Let us begin with a tryptophan. It sat in a loop of our target, a bacterial DUF4920 domain-containing protein, offering its broad indole ring to a site that ran across several strands and out to a helix.

The target had this sequence: MKITIHLFFLLVTFLSFSQNSEKEGKSEMNFYGEQFSIVEESVELTKGQIISSCPNKGCWVKVTSGSEELFVTFKNYAFFVPKNGIAGKEIIIKGAVEADTISVPQLKHYALDAGKTKEEISKIKNPQITKSIVADGVAIIN

The starting design was a minibinder of 65 residues: PELTEEEKEEFQRLFIKAYQYAEGGYDKRADRYLAALRKLNEKADYGALEGLEQQVREFRRKRAQ

Folding the sequences together gives this model.
């Protein structure tokens, strides 16, 4: 009875320890574009999770970072990411975040030009904000 | 011939705008940006425009459902 209980606790401890060590010392990142340090304080880095990618050549990614969505493109189209198999993976992006705002009056004008109905136009109450990064490089975590 | 550095920057700006307006359903505005991108793509094709156009078609297909 005593020996059986101690073996059970040791087994549980080993399983927990093994799970923690699986992340240690393995090359889990693939770098695309400029190689960069993930701990470099002078570099603007954004961490997030890939939602989707360009289906043809991986020429952009949509990323969630906190409560925000970011549209990420690659500087001068000098590099691309894998077109498949990356949705859901963590990503670290080197590049400045930029915001572009389309005002309500502009959105209503563009909606009219697009042939939207008066009902659809009347529902436009808020500006459209797009956050984007032109990345110098990215690291995708497997 | 290659795009100049200025033309690459313009391509990248137009690319982001085309995506932004297409995602929002502003198809006439998106089409203007796509047309400008096609003109630059005639000079040099880096392979990015085809994927954007495919994504724009998907946005429009989903809206029609």
């Amino acid at each position: 009875m005593k020996i059986t209980i101690h073996l059970f606790f040791l087994l549980v401890t080993f399983l927990s320890f093994s799970q923690n060590s699986e992340k240690e010392g393995k090359s889990e990142m693939n770098f695309y574009g400029e190689q960069f340090s993930i701990v470099e304080e002078s570099v603007e880095l954004t961490k997030g999770q890939i939602i989707s990618s360009c289906p043809n050549k991986g020429c952009w990614v949509k990323v969630t970072s906190g409560s925000e969505e970011l549209f990420v493109t690659f500087k001068n189209y000098a590099f691309f990411v894998p077109k498949n198999g990356i949705a859901g993976k963590e990503i670290i992006i080197k590049g400045a975040v930029e915001a572009d705002t389309i005002s309500v009056p502009q959105l209503k004008h563009y909606a009219l030009d697009a042939g939207k109905t008066k009902e659809e136009i009347s529902k436009i109450k808020n500006p459209q904000i797009t956050k984007s990064i032109v990345a110098d490089g990215v690291a995708i975590i497997n | 011939p290659e795009l100049t550095e200025e033309e690459k920057e313009e391509f990248q700006r137009l690319f982001i705008k085309a995506y932004q307006y297409a995602e929002g359903g502003y198809d006439k505005r998106a089409d203007r940006y796509l047309a400008a991108l096609r003109k630059l793509n005639e000079k040099a094709d880096y392979g990015a425009l085809e994927g954007l156009e495919q994504q724009v078609r998907e946005f429009r297909r989903k809206r029609a459902q």

Every structure and every shift in binding described here was computed, and none was checked by experiment.

The tryptophan was the target's Trp60, and with Phe71 and Tyr77 it formed an aromatic surface. The binder laid its first helix across that surface and onward to the target's Ile102 and Thr130. The following loop and second helix met the target's helix around Tyr110, while the third helix came back beside the Trp60 loop. We will compare each trial with the best design up to that point, which I will call the reference.

The first trial, Q20L, was computed to be unfavorable. Gln20, in the binder's first helix, had rested against the target's Ile102 and Thr130 and formed a hydrogen bond with the threonine. Leucine kept only a nonpolar contact with Thr130. Its side chain cannot form hydrogen bonds, and it seems to have added no packing in exchange.

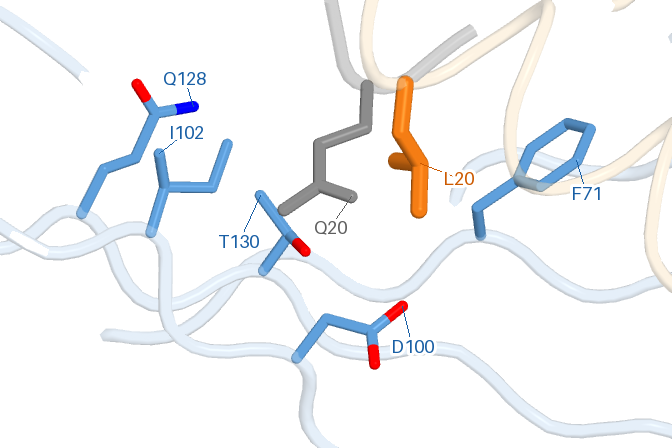
Q20L is shown with the target's Ile102, Gln128 and Thr130, with the old side chain in gray, the new one in orange and target residues in blue. The close-ups each come from a single predicted structure, whose polar contacts are dashed; the discussion ignores those that don't recur across predictions.

One position earlier, Y19L brought a large predicted loss. The binder's Tyr19 had spanned the target's Trp60, Lys62 and Phe71, whereas leucine reached Phe71 alone. The binder's Phe15 and Ile16 also lost touch with Phe71. A tyrosine ring can lie against both aromatic neighbors and the long stem of a lysine, and the shorter, branched leucine probably could not cover that ground.

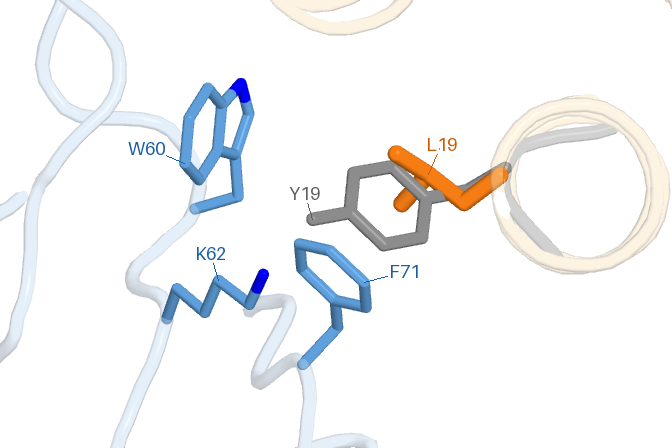
Y19L appears beside the target's Trp60, Lys62 and Phe71.

Next came F15I/K17N/K28A, which the model made less likely to bind. The binder's Phe15 had nestled among the target's Trp60, Phe71, Thr73 and Tyr77, and isoleucine retained just Phe71. Asparagine at binder position 17 gave up the salt bridge to the target's Asp100, while alanine at 28 still touched the target's Asp113. Either the missing ring or the missing charge could have mattered, and this trial could not separate them.

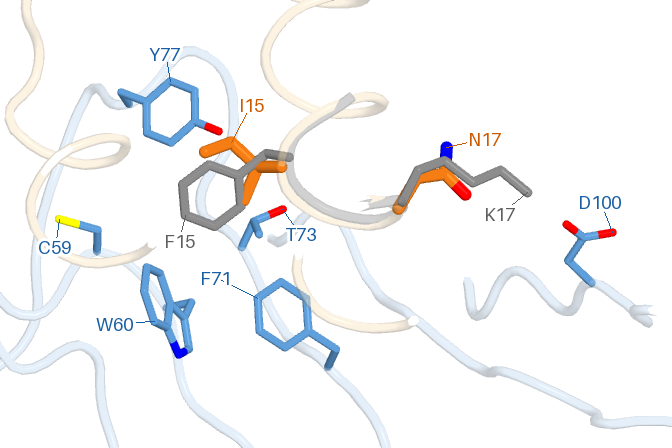
F15I and K17N are drawn with the target's Trp60, Phe71, Thr73, Tyr77 and Asp100.

Y21K was predicted to destabilize the complex. Tyr21, late in the binder's first helix, had leaned on the target's Ile102 and Tyr110. Lysine only grazed them, and it formed no salt bridge with the target's nearby Asp100. Presumably this largely nonpolar patch suited a flat ring better than a flexible, charged chain. The starting design remained the reference.

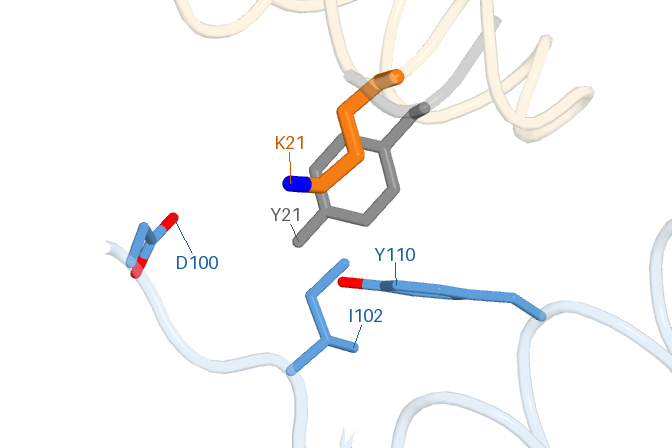
Y21K is seen with the target's Asp100, Ile102 and Tyr110.

Over in the third helix, G51I gave a predicted gain. With no side chain, the binder's Gly51 had hardly reached the target's loop. Isoleucine settled against Asn56, Lys57, Cys59 and Trp60 of that loop, plausibly filling an empty space with hydrophobic surface. Replacing glycine also tends to steady a helix, which may have helped. This design became the reference.

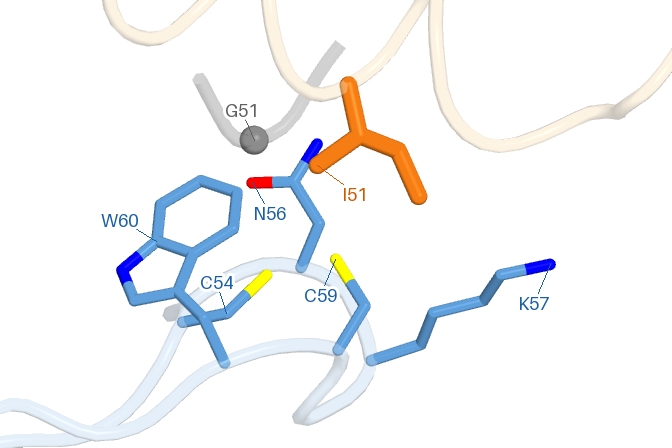
G51I is shown with the target's Cys54, Asn56, Lys57, Cys59 and Trp60.

On that background, Y21Q/R29I/Q55Y was computed to be strongly unfavorable. In the reference, the binder's Tyr21 had touched the target's Ile102 and Tyr110, its Arg29 had hydrogen bonded to that same tyrosine, and its Gln55 had lain against the target's Trp60. The mutant could not be placed reliably on the target, so there were no new contacts to interpret and no way to blame any single mutation.

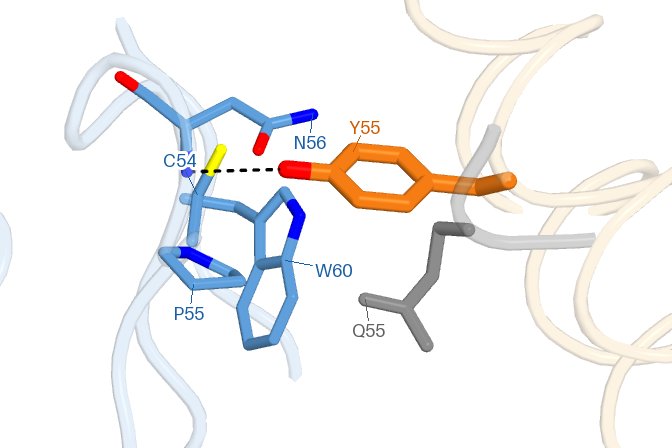
Q55Y is drawn near the target's Cys54, Pro55, Asn56 and Trp60.

Y21K was then tried with Ile51 in place, and the result was a predicted loss. The lysine held on to the target's Tyr110 but not Ile102, and the binder's Tyr26 slipped away from the target's Ile102 and Leu107. One reading is that the ring at 21 both covered this patch and helped position the binder's neighboring loop.

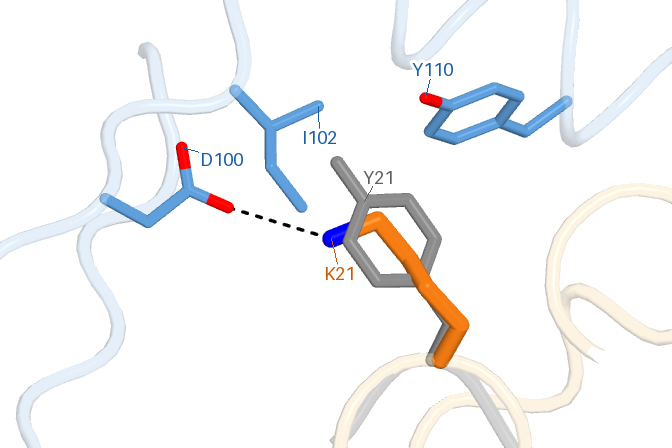
Y21K appears alongside the target's Asp100, Ile102 and Tyr110.

With Y19A, the design was much less likely to bind, by the model. Alanine still met the target's Trp60 and Phe71, but the contact with its Lys62 was gone, as were the hydrogen bonds from the binder's Gln20 to the target's Thr130 and Lys131 backbone. Notice that a methyl group can touch the same neighbors as a ring while burying far less surface, which likely contributed here.

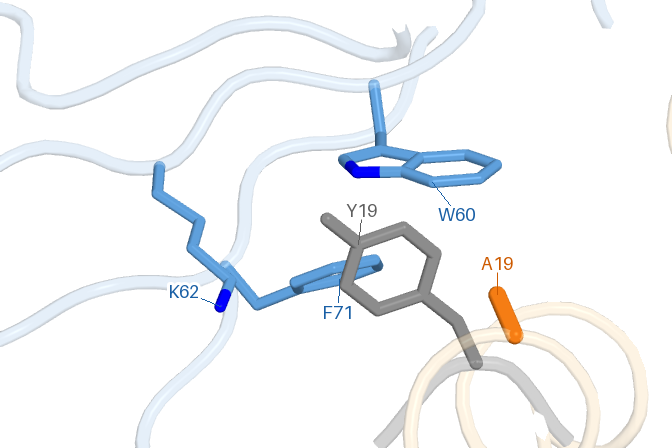
Y19A is shown among the target's Trp60, Lys62 and Phe71.

Q54L left predicted binding essentially unchanged. Gln54, in the binder's third helix, had made a hydrogen bond to the target's Asn56, and leucine merely brushed that residue. The bond apparently contributed little, as often happens when water can satisfy the same polar groups. The reference kept its glutamine.

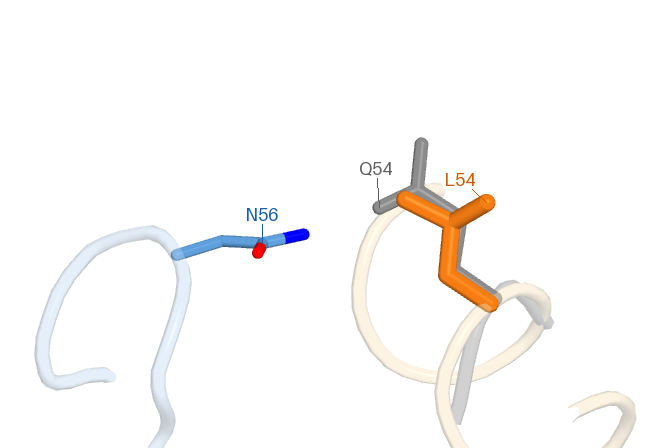
Q54L is drawn next to the target's Asn56.

Y19L, now on the Ile51 design, was predicted to destabilize the complex severely. This time leucine reached both Trp60 and Phe71 of the target, though it missed Lys62. The binder's Phe15 also parted from the target's Trp60, and hydrogen bonds to the target's Thr73 and Thr130 disappeared. Each replacement of the binder's Tyr19 had thus lost that position's lysine contact and disturbed its neighbors, suggesting that the ring helped seat the whole helix.

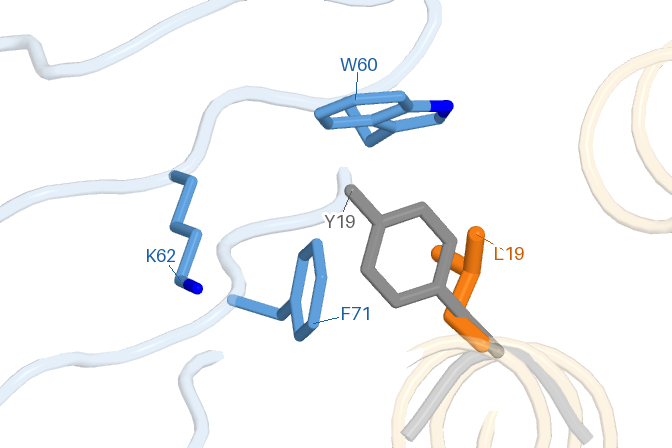
Y19L is seen with the target's Trp60, Lys62 and Phe71.

The combination F11Y/R29Q/I51G was computed to be unfavorable. Tyrosine at binder position 11 lay against the target's Tyr77, as phenylalanine had. Glutamine at 29 stayed on the target's Tyr110 without arginine's hydrogen bond, and glycine at 51 left the target's Trp60 loop only lightly touched. Since Ile51 had been favorable on its own, its removal was the likeliest cause, although the other mutations may have contributed.

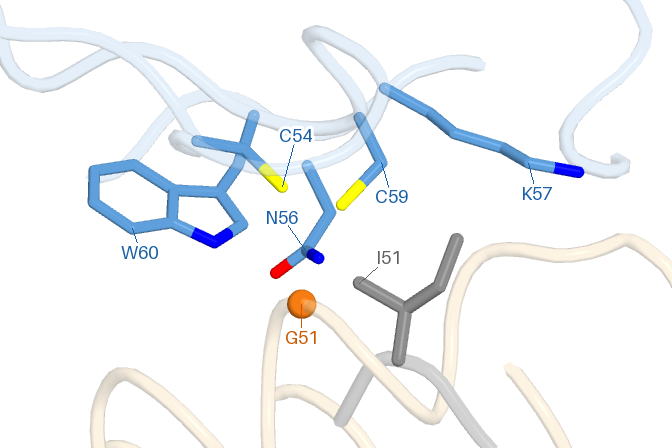
I51G appears with the target's Cys54, Asn56, Lys57, Cys59 and Trp60.

At the end of the first helix, G24F was predicted to stabilize the complex. The binder's Gly24 had made no lasting contact, whereas phenylalanine lay across the target's Gln128 and Thr130. Those strand residues are polar, but their carbon atoms still offer a ring somewhere to rest. Elsewhere, the binder's Lys28 gained a salt bridge to the target's Asp113, and its Gln20 let go of the target's Thr130. The added contacts apparently outweighed that loss, and Phe24 joined Ile51 in the reference.

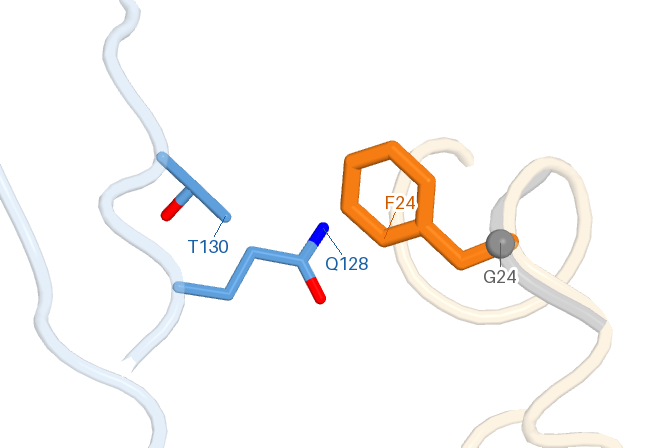
G24F is shown beside the target's Gln128 and Thr130.

K17R/Q20H/R29E made the design more likely to bind, by the model. Arginine at binder position 17 preserved the salt bridge to the target's Asp100. Histidine at 20 gave up a hydrogen bond to the target's Lys131 backbone but touched both its Phe71 and Thr130, and the binder's Phe24 now reached the target's Ile102 too. Glutamate at 29 remained against the target's Tyr110, close to the like charge of Asp113, and the binder's Gln12 lost hydrogen bonds to the target's backbone. Closer packing around the histidine may have paid for these costs, but no mutation could be credited alone. All three passed into the reference.

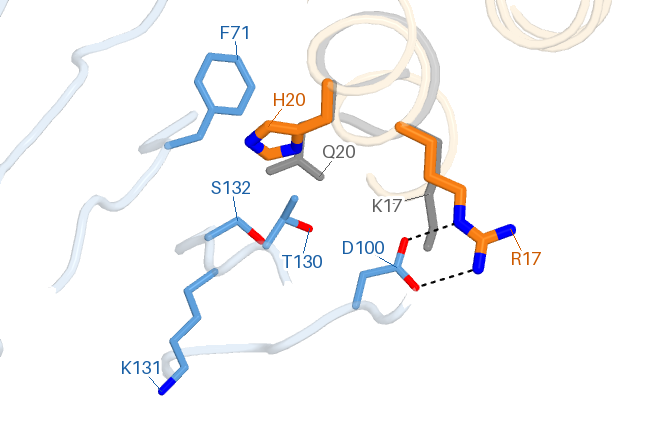
Q20H and K17R are drawn with the target's Phe71, Asp100, Thr130, Lys131 and Ser132.

From there, F24R/E29Q/I51G produced a predicted loss. Arginine at binder position 24 hydrogen bonded to the target's Gln128 but lacked the ring's packing on that residue, Ile102 and Thr130. Glycine at 51 surrendered the fit against the target's Lys57, Cys59 and Trp60. Glutamine at 29 removed the like charge near the target's Asp113, and the binder's Gln12 regained hydrogen bonds, yet these polar improvements seemed too small to replace the lost packing.

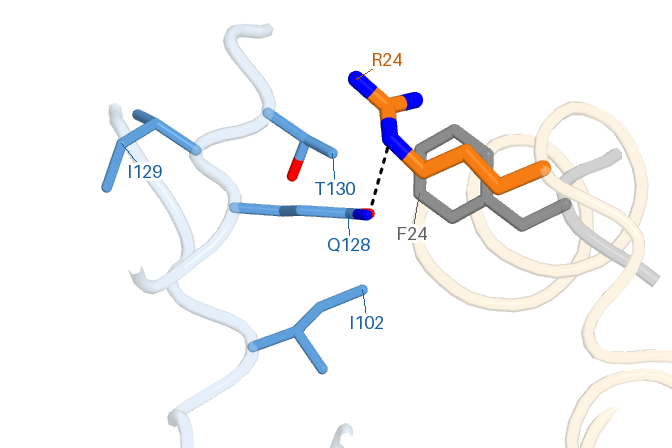
F24R appears with the target's Ile102, Gln128, Ile129 and Thr130.

A related set, F11Y/F24R/I51G, was computed to be unfavorable. Here the binder's Arg24 rested on the target's Gln128 and Thr130 and hydrogen bonded to the former, though it missed Ile102. The binder's Tyr11 kept the contact with the target's Tyr77, and its Gly51 again scarcely met the target's loop. Because F24R only ever appeared together with I51G, its own effect remained uncertain.

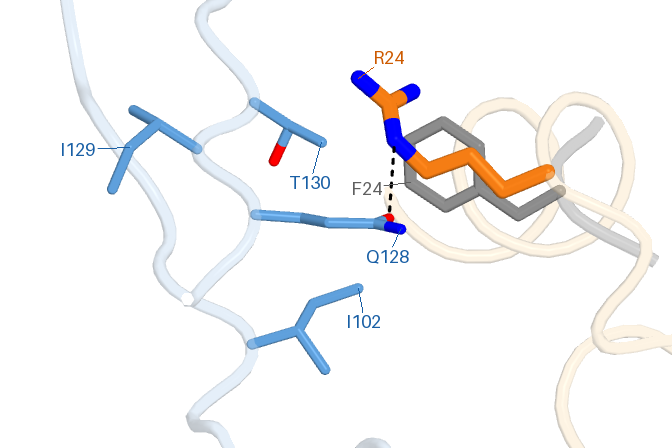
F24R is seen near the target's Ile102, Gln128, Ile129 and Thr130.

In the second helix, E29M was computed to be about neutral. Methionine lay against the target's Tyr110, as glutamate had, and removed the negative charge beside the target's Asp113. That repulsion was perhaps weak to begin with, since water screens exposed charges well. The reference kept Glu29.

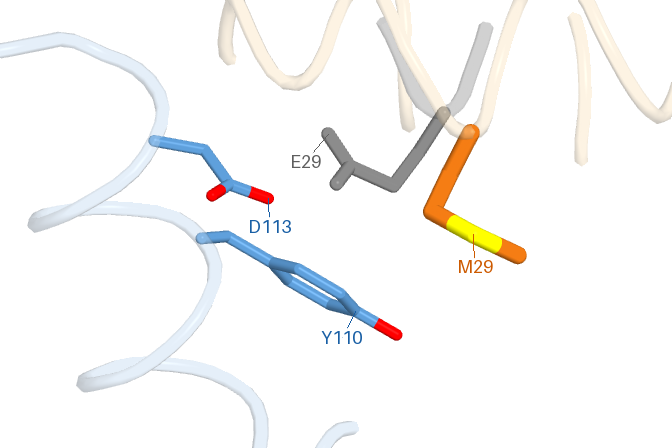
E29M is shown with the target's Tyr110 and Asp113.

The best design overall therefore carried K17R/Q20H/G24F/R29E/G51I. By the model it was far more likely to bind than the starting design, and its interface was predicted with confidence.

This was its sequence: PELTEEEKEEFQRLFIRAYHYAEFGYDKEADRYLAALRKLNEKADYGALEILEQQVREFRRKRAQ

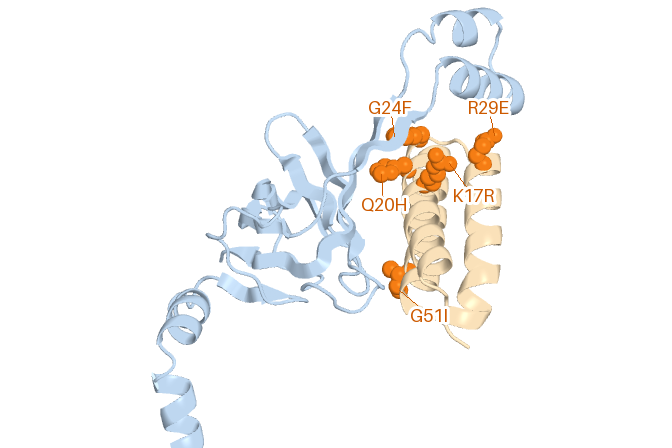
The whole final complex is shown with the target in pale blue, the binder in pale orange and the side chains that differ from the start as orange spheres.

So what did this target want from a binder? Above all, the predictions favored aromatic rings along the first helix. The clearest case was the binder's Tyr19, against the target's Trp60, Lys62 and Phe71, followed by its Tyr21, against the target's Ile102 and Tyr110. The binder's Phe15 probably belonged with them, though it was never changed alone. The predictions also favored hydrophobic bulk where the binder had offered only glycine: isoleucine at 51 for the target's Trp60 loop, and phenylalanine at 24 for its Gln128 and Thr130.

A positive charge at binder position 17, facing the target's Asp100, and histidine at 20 were part of the favored design, on less direct evidence. Positions 29 and 54 each tolerated a nonpolar replacement. The things to avoid, by these predictions, were a smaller aliphatic residue at 19, leucine at 20, lysine at 21 and a return to glycine at 51, which left the space beside our tryptophan unfilled.